Client: The target is UPF0102 protein JS278_01355, from Actinomycetota: MSTTSESDPVPTTARGAALRSRRGLRSQLGSWGEDVAIQHLRGLGWQIVARNWACDRGEIDVVALEPGRPRTLVFVEVKCRSGLGYGSPLESITAAKQRKLHELALAWLASHQVPVPRVRIDAVGVVRRPGTEPLIDHVRGIGR

The starting design is an antibody Fv: VH: EVTLKESGPALVKPTQTLTLTCTFSGFSLSTWSGTVGWIRQPPGKALEWLANIWWDDDKYYNPSLKNRLTISKDTSKNQVVLTMTNMDPVDTATYYCARFLILTYDVWGQGTMVTVSS VL: DIQMTQSPSSLSASVGDRVTITCLASEDVSFALAWYQQKPGKAPKLLIYAISLLQSGVPSRFSGSGSGTDYTLTISSLQPEDFATYYCQQLEDGVVTFGGGTKVEIK

The two are predicted to dock like this:
């Protein structure tokens, strides 16, 4: 896997614009981790419905459809870290974060009206390891 | 405006096959919102789910009735059809079709009463 | 296969009362819990979907709550038009199950 820690273009536009905008404010590691997670989900045959969906209460990293019986709408939290150590990035998902994820999932459902037979919250942990493929830890059904 | 309307016989004899048609407008079976279900209610009794047909043509049936039920759709006619075989007087009920959205039935037809007797 | 036990099966209440109706699921229910109101001779009407989200046009005196196996519909101040039968509904693995219903009658 080639690294994708590409440099963003540096804006050369006029100063004084209060509404100047760049691509998201997430770290390059976080953005890479989301790309890896999405590739993993697509490799499972999942359809990506949304990424980085935001509302006034927060942000959902990925919304996806898991095929099969039942077809499942899945809200996915992505956690990424770098290093040679062990331990799942998902250990950082607290009870408070799980409650927040449920709140955000309800907000998404209220605004999108998607008819599915099942809804679930998943987490995908991604560990970037220099010189080798990233480690992926996909946990289905967190925060029940 | 989304509407659904049930049609079929008001009277069926025991052992006959019941065929019910749900005709709808305001949404398409070929889109994400095109999931329709059937629910029945015997007089004075609770709602009982029968079947769903999903926008991608997947089908789910009440497990206790699955051997008697077939659901299908005709996208060009905006119709969903339910058949129920070997009707019995205990199957006397009001039969509803309804659109399934956001994990639930948000719009219902008015219902059609089906009586099963000799 | 999830079973829904709805209680009480009936209740009598006065206008202005706070009414609480419960559904107990035999297994955890995630987001797929809804509540319907049905008046005699009419089709059911969706009140609450996804546990606590109020359907458009439904008065704010209706609220839903719960988690795991225990779910509640609350009517904060009962009105004359609220005398009806109420049903909960869950969805699991494509199979829909309704509760047995709660009839709310005027005292």
């Amino acid at each position: 896997m080639s690294t994708t820690s590409e440099s963003d273009p540096v804006p050369t536009t006029a100063r004084g614009a209060a509404l100047r905008s760049r691509r998201g404010l997430r770290s390059q590691l976080g953005s890479w981790g989301e790309d890896v997670a999405i590739q993993h989900l697509r490799g499972l045959g999942w359809q990506i419905v949304a990424r980085n969906w935001a509302c006034d209460r927060g942000e959902i990293d990925v919304v996806a459809l898991e095929p099969g019986r039942p077809r499942t709408l899945v809200f996915v939290e992505v956690k990424c870290r770098s290093g040679l150590g062990y331990g799942s990035p998902l250990e950082s998902i607290t009870a408070a974060k799980q409650r927040k994820l449920h709140e955000l999932a309800l907000a998404w459902l209220a605004s999108h009206q998607v008819p599915v037979p099942r809804v679930r919250i998943d987490a995908v942990g991604v560990v970037r390891r220099p010189g080798t493929e990233p480690l992926i830890d996909h946990v289905r059904g967190i925060g029940r | 405006e989304v509407t659904l309307k049930e049609s079929g016989p008001a009277l069926v004899k025991p052992t006959q096959t019941l065929t019910l048609t749900c005709t709808f407008s305001g949404f398409s079976l070929s889109t994400w919102s095109g999931t329709v279900g059937w629910i029945r209610q015997p007089p004075g009794k609770a709602l009982e789910w029968l079947a769903n047909i999903w926008w991608d043509d997947d089908k789910y049936y009440n497990p206790s009735l699955k051997n008697r039920l077939t659901i299908s759709k005709d996208t060009s006619k905006n119709q969903v059809v339910l058949t129920m075989t070997n009707m019995d007087p205990v199957d006397t009920a009001t039969y509803y079709c309804a659109r399934f959205l956001i994990l639930t039935y948000d719009v219902w037809g008015q219902g059609t009463m089906v009586t099963v007797s000799s | 296969d999830i079973q829904m036990t709805q209680s009480p099966s009936s209740l009598s209440a006065s206008v202005g009362d706070r009414v609480t109706i419960t559904c107990l699921a035999s297994e955890d229910v995630s987001f797929a819990l809804a509540w319907y109101q049905q008046k005699p001779g009419k089709a059911p009407k969706l009140l609450i979907y996804a546990i606590s989200l109020l359907q458009s046009g439904v008065p704010s005196r209706f609220s839903g709550s719960g988690s795991g196996t225990d779910y509640t519909l609350t009517i904060s101040s009962l009105q004359p038009e609220d005398f009806a039968t109420y049903y909960c509904q869950q969805l699991e693995d494509g199979v829909v199950t309704f509760g047995g219903g709660t009839k709310v009658e005027i005292k």

How does it sit on the target?

Consultant: All structures here are computed, and each effect reflects a prediction of the interface rather than a measurement. Numbering is sequential along each chain, with H: and L: marking the antibody's heavy and light chains. Residues without a prefix belong to the target.

The antibody gathers around the target stretch from Gln113 to Val119, a loop running into a strand. In CDR-H3, H:Leu101 and H:Ile102 lie against Gln113, while H:Leu103 meets Val116 and Val119. H:Trp32, H:Trp54 and L:Leu91 also touch this stretch. On one side, L:Phe31 rests between the strand and a target helix. On the other, H:Asp56 and H:Asp58 form salt bridges with Arg71 and Arg69 in a second loop.

The best design so far serves as the template for each mutant.

Client: What happens with isoleucine in place of H:Leu103?

Consultant: The swap is predicted to be harmful. Leucine fits against Val116 and Val119, whereas the mutant cannot be placed reliably on the target, so there are no new contacts to compare. Isoleucine branches closer to the backbone, which may suit this spot less well. The template stays.

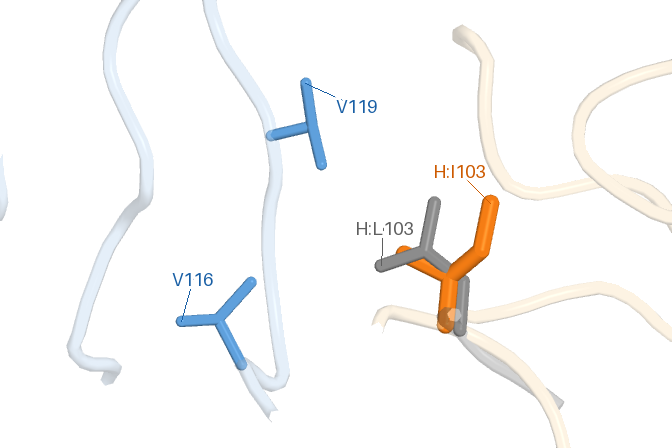
Isoleucine in place of H:Leu103 near Val116 and Val119, with the old side chain gray, the new one orange and target residues blue. These views use one predicted model apiece and draw its polar contacts as dashes; the description keeps to bonds found in a majority of the models.

Client: And methionine in place of H:Leu103, with tyrosine in place of both L:Leu91 and L:Asp93?

Consultant: Predicted affinity is far lower, and none of these swaps is kept. The original residues cover Val116 through Val119, including a salt bridge from L:Asp93 to Arg118. The mutant has no dependable modelled arrangement, and the loss cannot be assigned to any one swap.

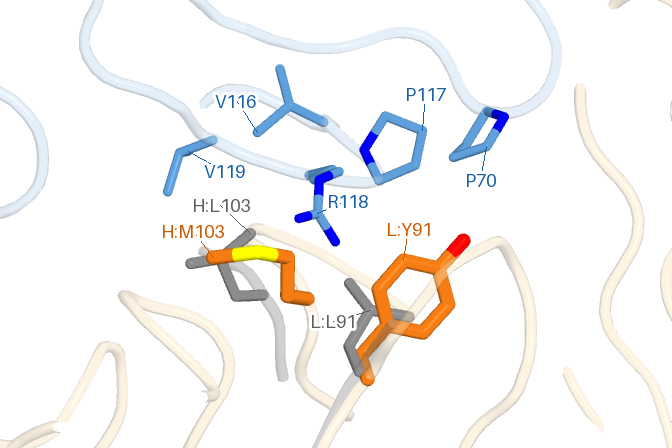
Methionine in place of H:Leu103 and tyrosine in place of L:Leu91, with target Pro70 and Val116 through Val119.

Client: What about threonine in place of H:Ile102?

Consultant: The modelled interaction gets much stronger. Isoleucine leans on Gln113, but with threonine this position makes a backbone-to-backbone hydrogen bond with Val114. L:Leu53 also picks up Leu109 on the helix. The smaller, more polar side chain may let CDR-H3 settle close enough to pair with the target loop. This mutant becomes the template.

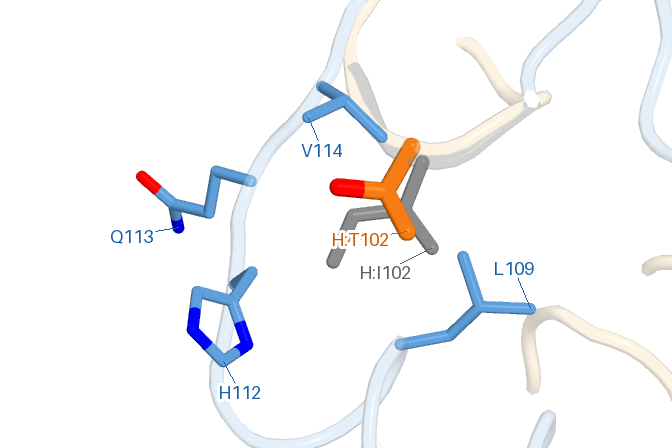
Threonine in place of H:Ile102, with target Leu109, His112, Gln113 and Val114.

Client: Suppose we have phenylalanine in place of H:Tyr60, methionine in place of L:Phe31 and isoleucine in place of L:Gly94?

Consultant: The predicted effect is negative, so the template is unchanged. H:Phe60 touches Arg69 and Pro70 just as tyrosine does. L:Met31 retains most of the ring's partners but trades Leu109 for Phe75. L:Ile94 reaches Pro70 and Pro117, where glycine only grazes Pro117, and H:Trp32 loses Gln113. A flexible methionine may fill the space between helix and strand less well than a rigid ring, but the swaps are not separated here.

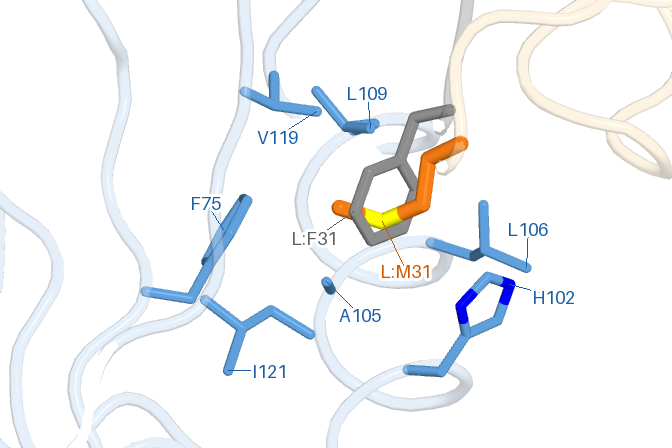
Methionine in place of L:Phe31 among target Phe75, His102, Ala105, Leu106, Leu109, Val119 and Ile121.

Client: How does lysine in place of L:Ser52 fare?

Consultant: Predicted affinity is about the same. Serine hardly reaches Leu106, while lysine lies along it and forms a salt bridge with Glu103 on the same helix. Meanwhile, L:Phe31 loses Leu109 and H:Trp32 loses Gln113. Those losses may offset the gain, or the charge pair may only repay the cost of shedding water. The template keeps serine.

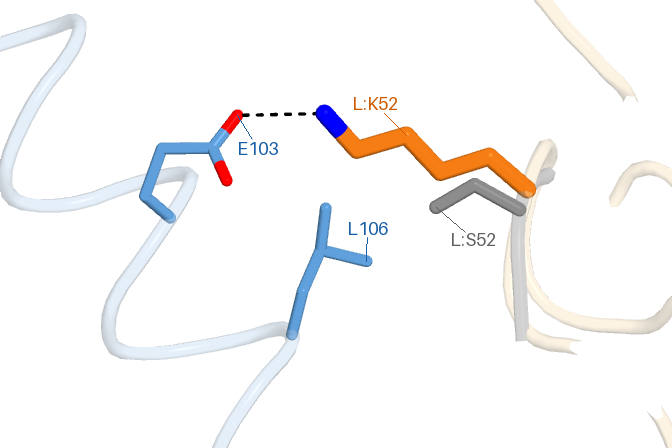
Lysine in place of L:Ser52 beside target Glu103 and Leu106.

Client: What does isoleucine in place of H:Leu103 do with H:Thr102 next door?

Consultant: The modelled interaction gets weaker, and leucine stays. Isoleucine only brushes Val116 and Val119, and the backbone hydrogen bond between H:Thr102 and Val114 disappears. H:Trp32 also shifts from Gln113 to Leu65. Since leucine and isoleucine are isomers, shape is the likely cause, with effects that reach the neighboring backbone.

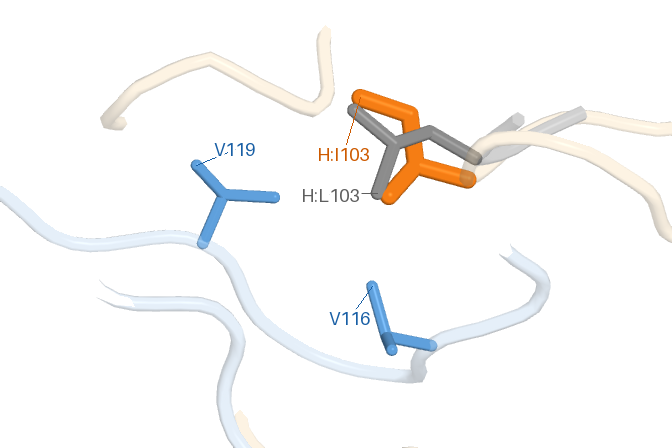
Isoleucine in place of H:Leu103, shown with target Val116 and Val119.

Client: And glutamine in place of L:Asp93?

Consultant: That swap is predicted to be harmless, with no real gain, and is not adopted. Glutamine keeps the contact with Pro70 but gives up the salt bridge to Arg118. This suggests that a negative charge is dispensable at this CDR-L3 position.

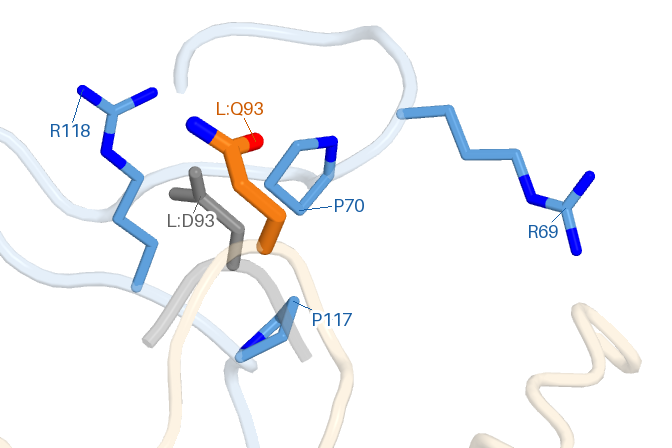
Glutamine in place of L:Asp93, with target Arg69, Pro70, Pro117 and Arg118.

Client: What comes of combining proline in place of H:Thr31, lysine in place of L:Ser52 and threonine in place of L:Asp93?

Consultant: The predicted effect is positive, and all three enter the template. H:Pro31 lightly touches Pro115, where threonine has no steady contact. L:Lys52 again pairs with Glu103 and lies on Leu106, and L:Thr93 keeps Pro70 without the Arg118 salt bridge. H:Trp32 moves from Gln113 and Pro115 to Val49 and Leu65, while H:Trp54 exchanges its packing against Pro115 for a hydrogen bond to that residue's backbone.

Proline restricts the backbone and could reshape CDR-H1, but the gain belongs to the combination. The lysine alone is neutral, and the other two swaps are not isolated.

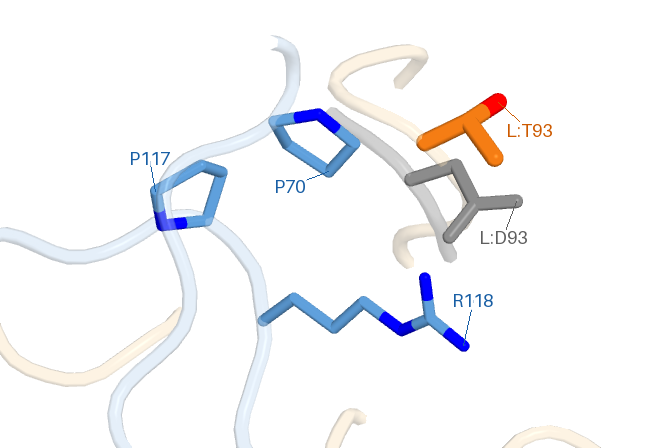
Threonine in place of L:Asp93 near target Pro70, Pro117 and Arg118.

Client: What about tryptophan in place of H:Leu103?

Consultant: It is predicted to be very harmful, so leucine remains. In this template, leucine nestles against Val116, Pro117, Arg118 and Val119. Tryptophan keeps Pro117 and Val119, reaches Leu109 and hydrogen bonds to the Val116 backbone. Elsewhere H:Asp58 gains contact with Arg69, but H:Phe100 loses Pro117, H:Tyr60 loses Arg69 and H:Trp32 loses Val49. The large ring probably makes room for itself at the expense of the wider interface.

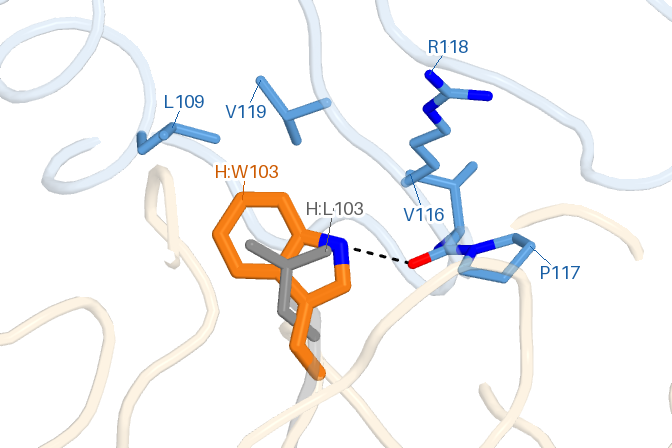
Tryptophan in place of H:Leu103, with target Leu109 and Val116 through Val119.

Client: And methionine in place of H:Gly34?

Consultant: The predicted effect is neutral. Both residues only skim Pro115, so the added side chain finds little to hold. H:Trp32 loses Val114, H:Leu103 loses Val116 and L:Thr93 loses Pro70, with no evident cost. The template keeps glycine.

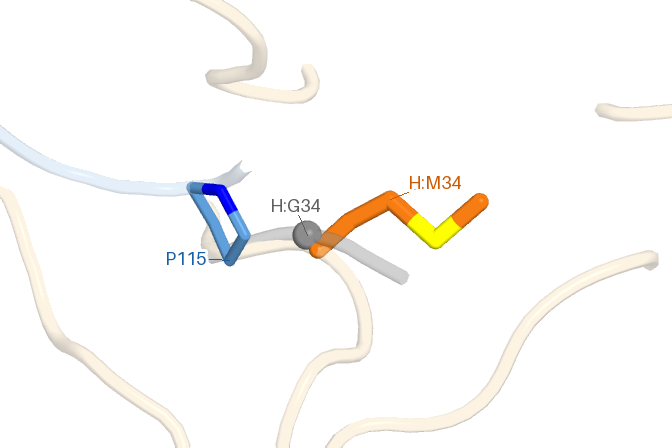
Methionine in place of H:Gly34 near target Pro115.

Client: How does valine in place of H:Leu103 compare?

Consultant: Predicted affinity is much lower, and the swap is left out. Leucine's close fit gives way to glancing contacts with Val114, Val116 and Val119. Farther off, H:Lys59 and H:Tyr60 let go of Arg69, although H:Asp58 gains contact with it. Valine is hydrophobic too, but it is shorter and branches early like isoleucine, so it probably cannot fill the same space.

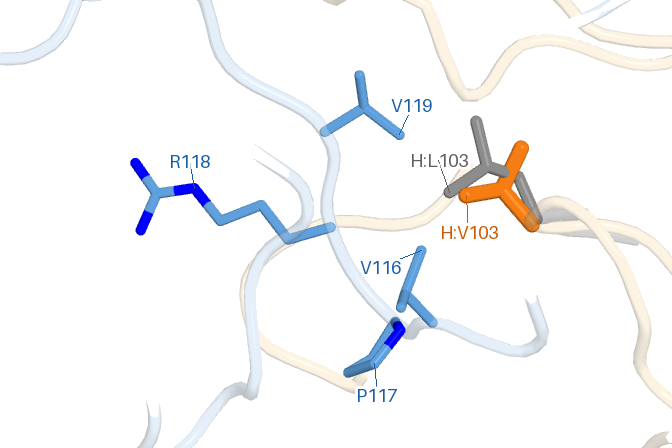
Valine in place of H:Leu103 beside target Val116, Pro117, Arg118 and Val119.

Client: What happens with serine in place of L:Leu91?

Consultant: Predicted affinity is far higher. Leucine simply rests on Pro117, whereas serine keeps that contact and adds a hydrogen bond to the proline's backbone. Next door, L:Glu92 now lies against Arg118 and forms a salt bridge with it, and the framework residue L:Tyr49 hydrogen bonds to the Leu109 backbone. L:Phe31 loses Leu109 and L:Thr93 loses Pro70. A small polar residue seems to let the light chain seat better, bringing other residues into play. Serine joins the template.

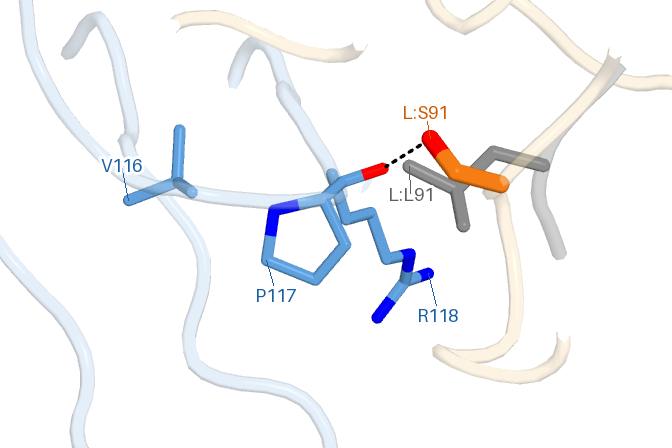
Serine in place of L:Leu91, with target Val116, Pro117 and Arg118.

Client: And aspartate in place of H:Trp55?

Consultant: The modelled interaction is essentially unchanged. Tryptophan scarcely touches Arg71 in this template, and aspartate forms a salt bridge with it. However, H:Asp58 loses its own bridge to Arg71 while gaining contact with Arg69. One acid apparently takes over from another, and the swap is not kept.

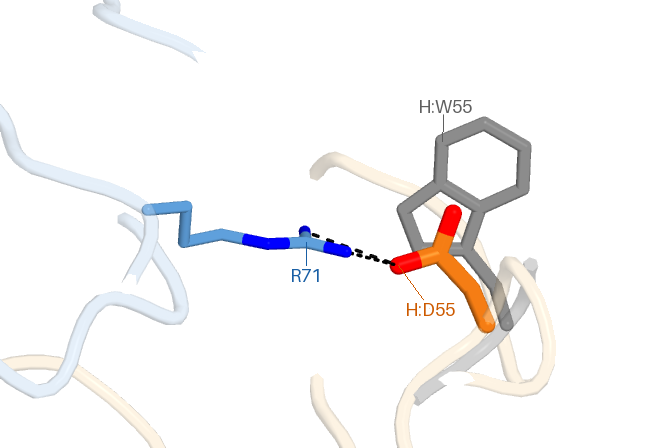
Aspartate in place of H:Trp55 beside target Arg71.

Client: What about glutamine in place of H:Lys59?

Consultant: Predicted affinity holds about level, and the template stays. Either residue hydrogen bonds to Arg69 through its own backbone, which probably explains why exchanging these side chains matters so little.

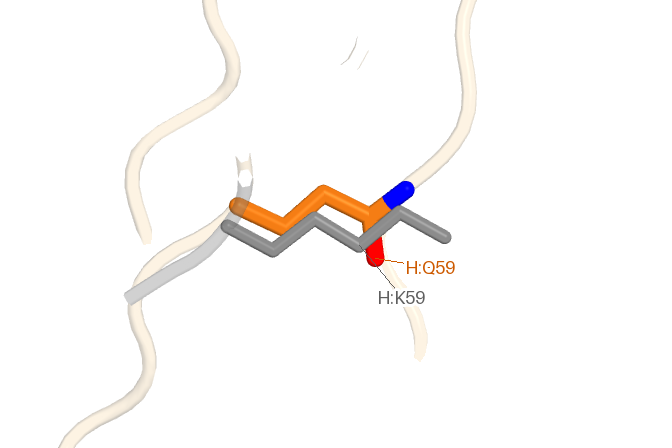
Glutamine in place of H:Lys59, with no target residue near enough to be drawn.

Client: How does glycine in place of H:Trp32 fare?

Consultant: It is predicted to be harmless, though no improvement, so tryptophan stays. The ring lies against Val49 and Val114, while glycine only grazes Pro115. The contacts do not explain why removing so much costs so little. This tryptophan changes partners from mutant to mutant, which may signal a loose contact.

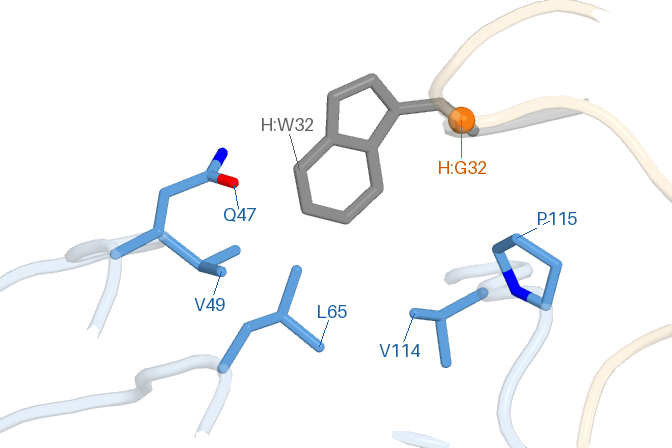
Glycine in place of H:Trp32, with target Gln47, Val49, Leu65, Val114 and Pro115.

Client: And tyrosine in place of H:Leu103?

Consultant: The modelled interaction gets much weaker, and leucine is retained. Here leucine spans Val116 through Val119 and makes a backbone-to-backbone hydrogen bond with Val116. Tyrosine keeps both valines and reaches Leu73, Leu109 and Val114, but loses that bond along with Pro117 and Arg118. L:Tyr49 also loses its bond to Leu109. New contacts from L:Ser30 to the Val119 backbone and from L:Phe31 to Leu109 do not compensate. As with tryptophan, the bulk appears to force a different fit.

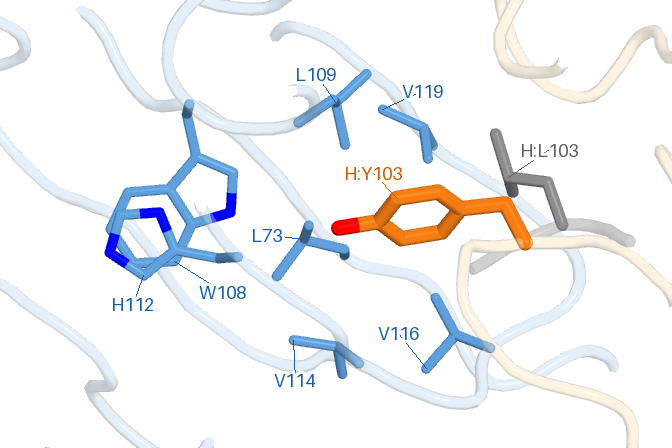
Tyrosine in place of H:Leu103, with the old binder laid onto the new pose near target Leu73, Leu109, Val114, Val116 and Val119.

Client: Which design ranks highest overall?

Consultant: It is the template carrying H:Pro31, H:Thr102, L:Lys52, L:Ser91 and L:Thr93. Its predicted affinity is far higher than the starting design's, and its interface is modelled with confidence.

Its sequence is: VH: EVTLKESGPALVKPTQTLTLTCTFSGFSLSPWSGTVGWIRQPPGKALEWLANIWWDDDKYYNPSLKNRLTISKDTSKNQVVLTMTNMDPVDTATYYCARFLTLTYDVWGQGTMVTVSS VL: DIQMTQSPSSLSASVGDRVTITCLASEDVSFALAWYQQKPGKAPKLLIYAIKLLQSGVPSRFSGSGSGTDYTLTISSLQPEDFATYYCQQSETGVVTFGGGTKVEIK

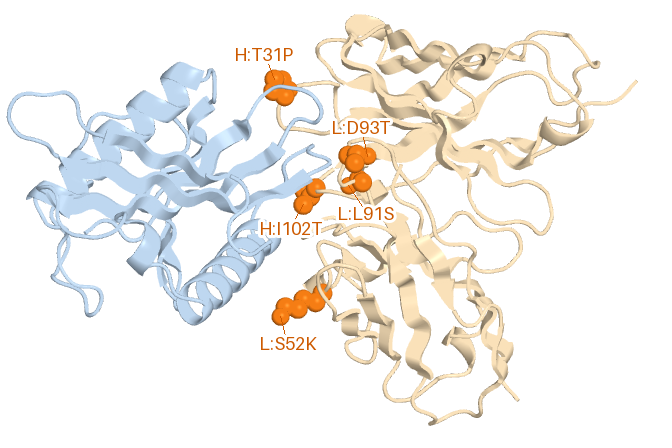
The whole final complex, with the target pale blue, the binder pale orange and the side chains that differ from the start as orange spheres.

Client: So what does this target want from a binder?

Consultant: The predictions favor a close fit along Val114 to Val119, with hydrogen bonds to the target's backbone. Small polar residues, H:Thr102 and L:Ser91, each give a large predicted gain over a bigger hydrophobic one. H:Leu103 is preferred to every alternative tried, probably for its length and shape together.

Around that center, the favored design sets L:Phe31 between helix and strand and places acids by the arginines: H:Asp56 and H:Asp58 at the Arg69 and Arg71 loop, L:Glu92 at Arg118 and Arg144, and L:Asp28 at Arg144. Their individual worth is untested. H:Trp32, H:Gly34, H:Trp55, H:Lys59 and L:Asp93 tolerate the single swaps tried.

The predictions argue against replacing H:Leu103 with early-branching isoleucine or valine, or with bulky tryptophan or tyrosine. They also give little reward for a lone added salt bridge, and they disfavor extra contacts that come at the cost of the fit along the central loop and strand.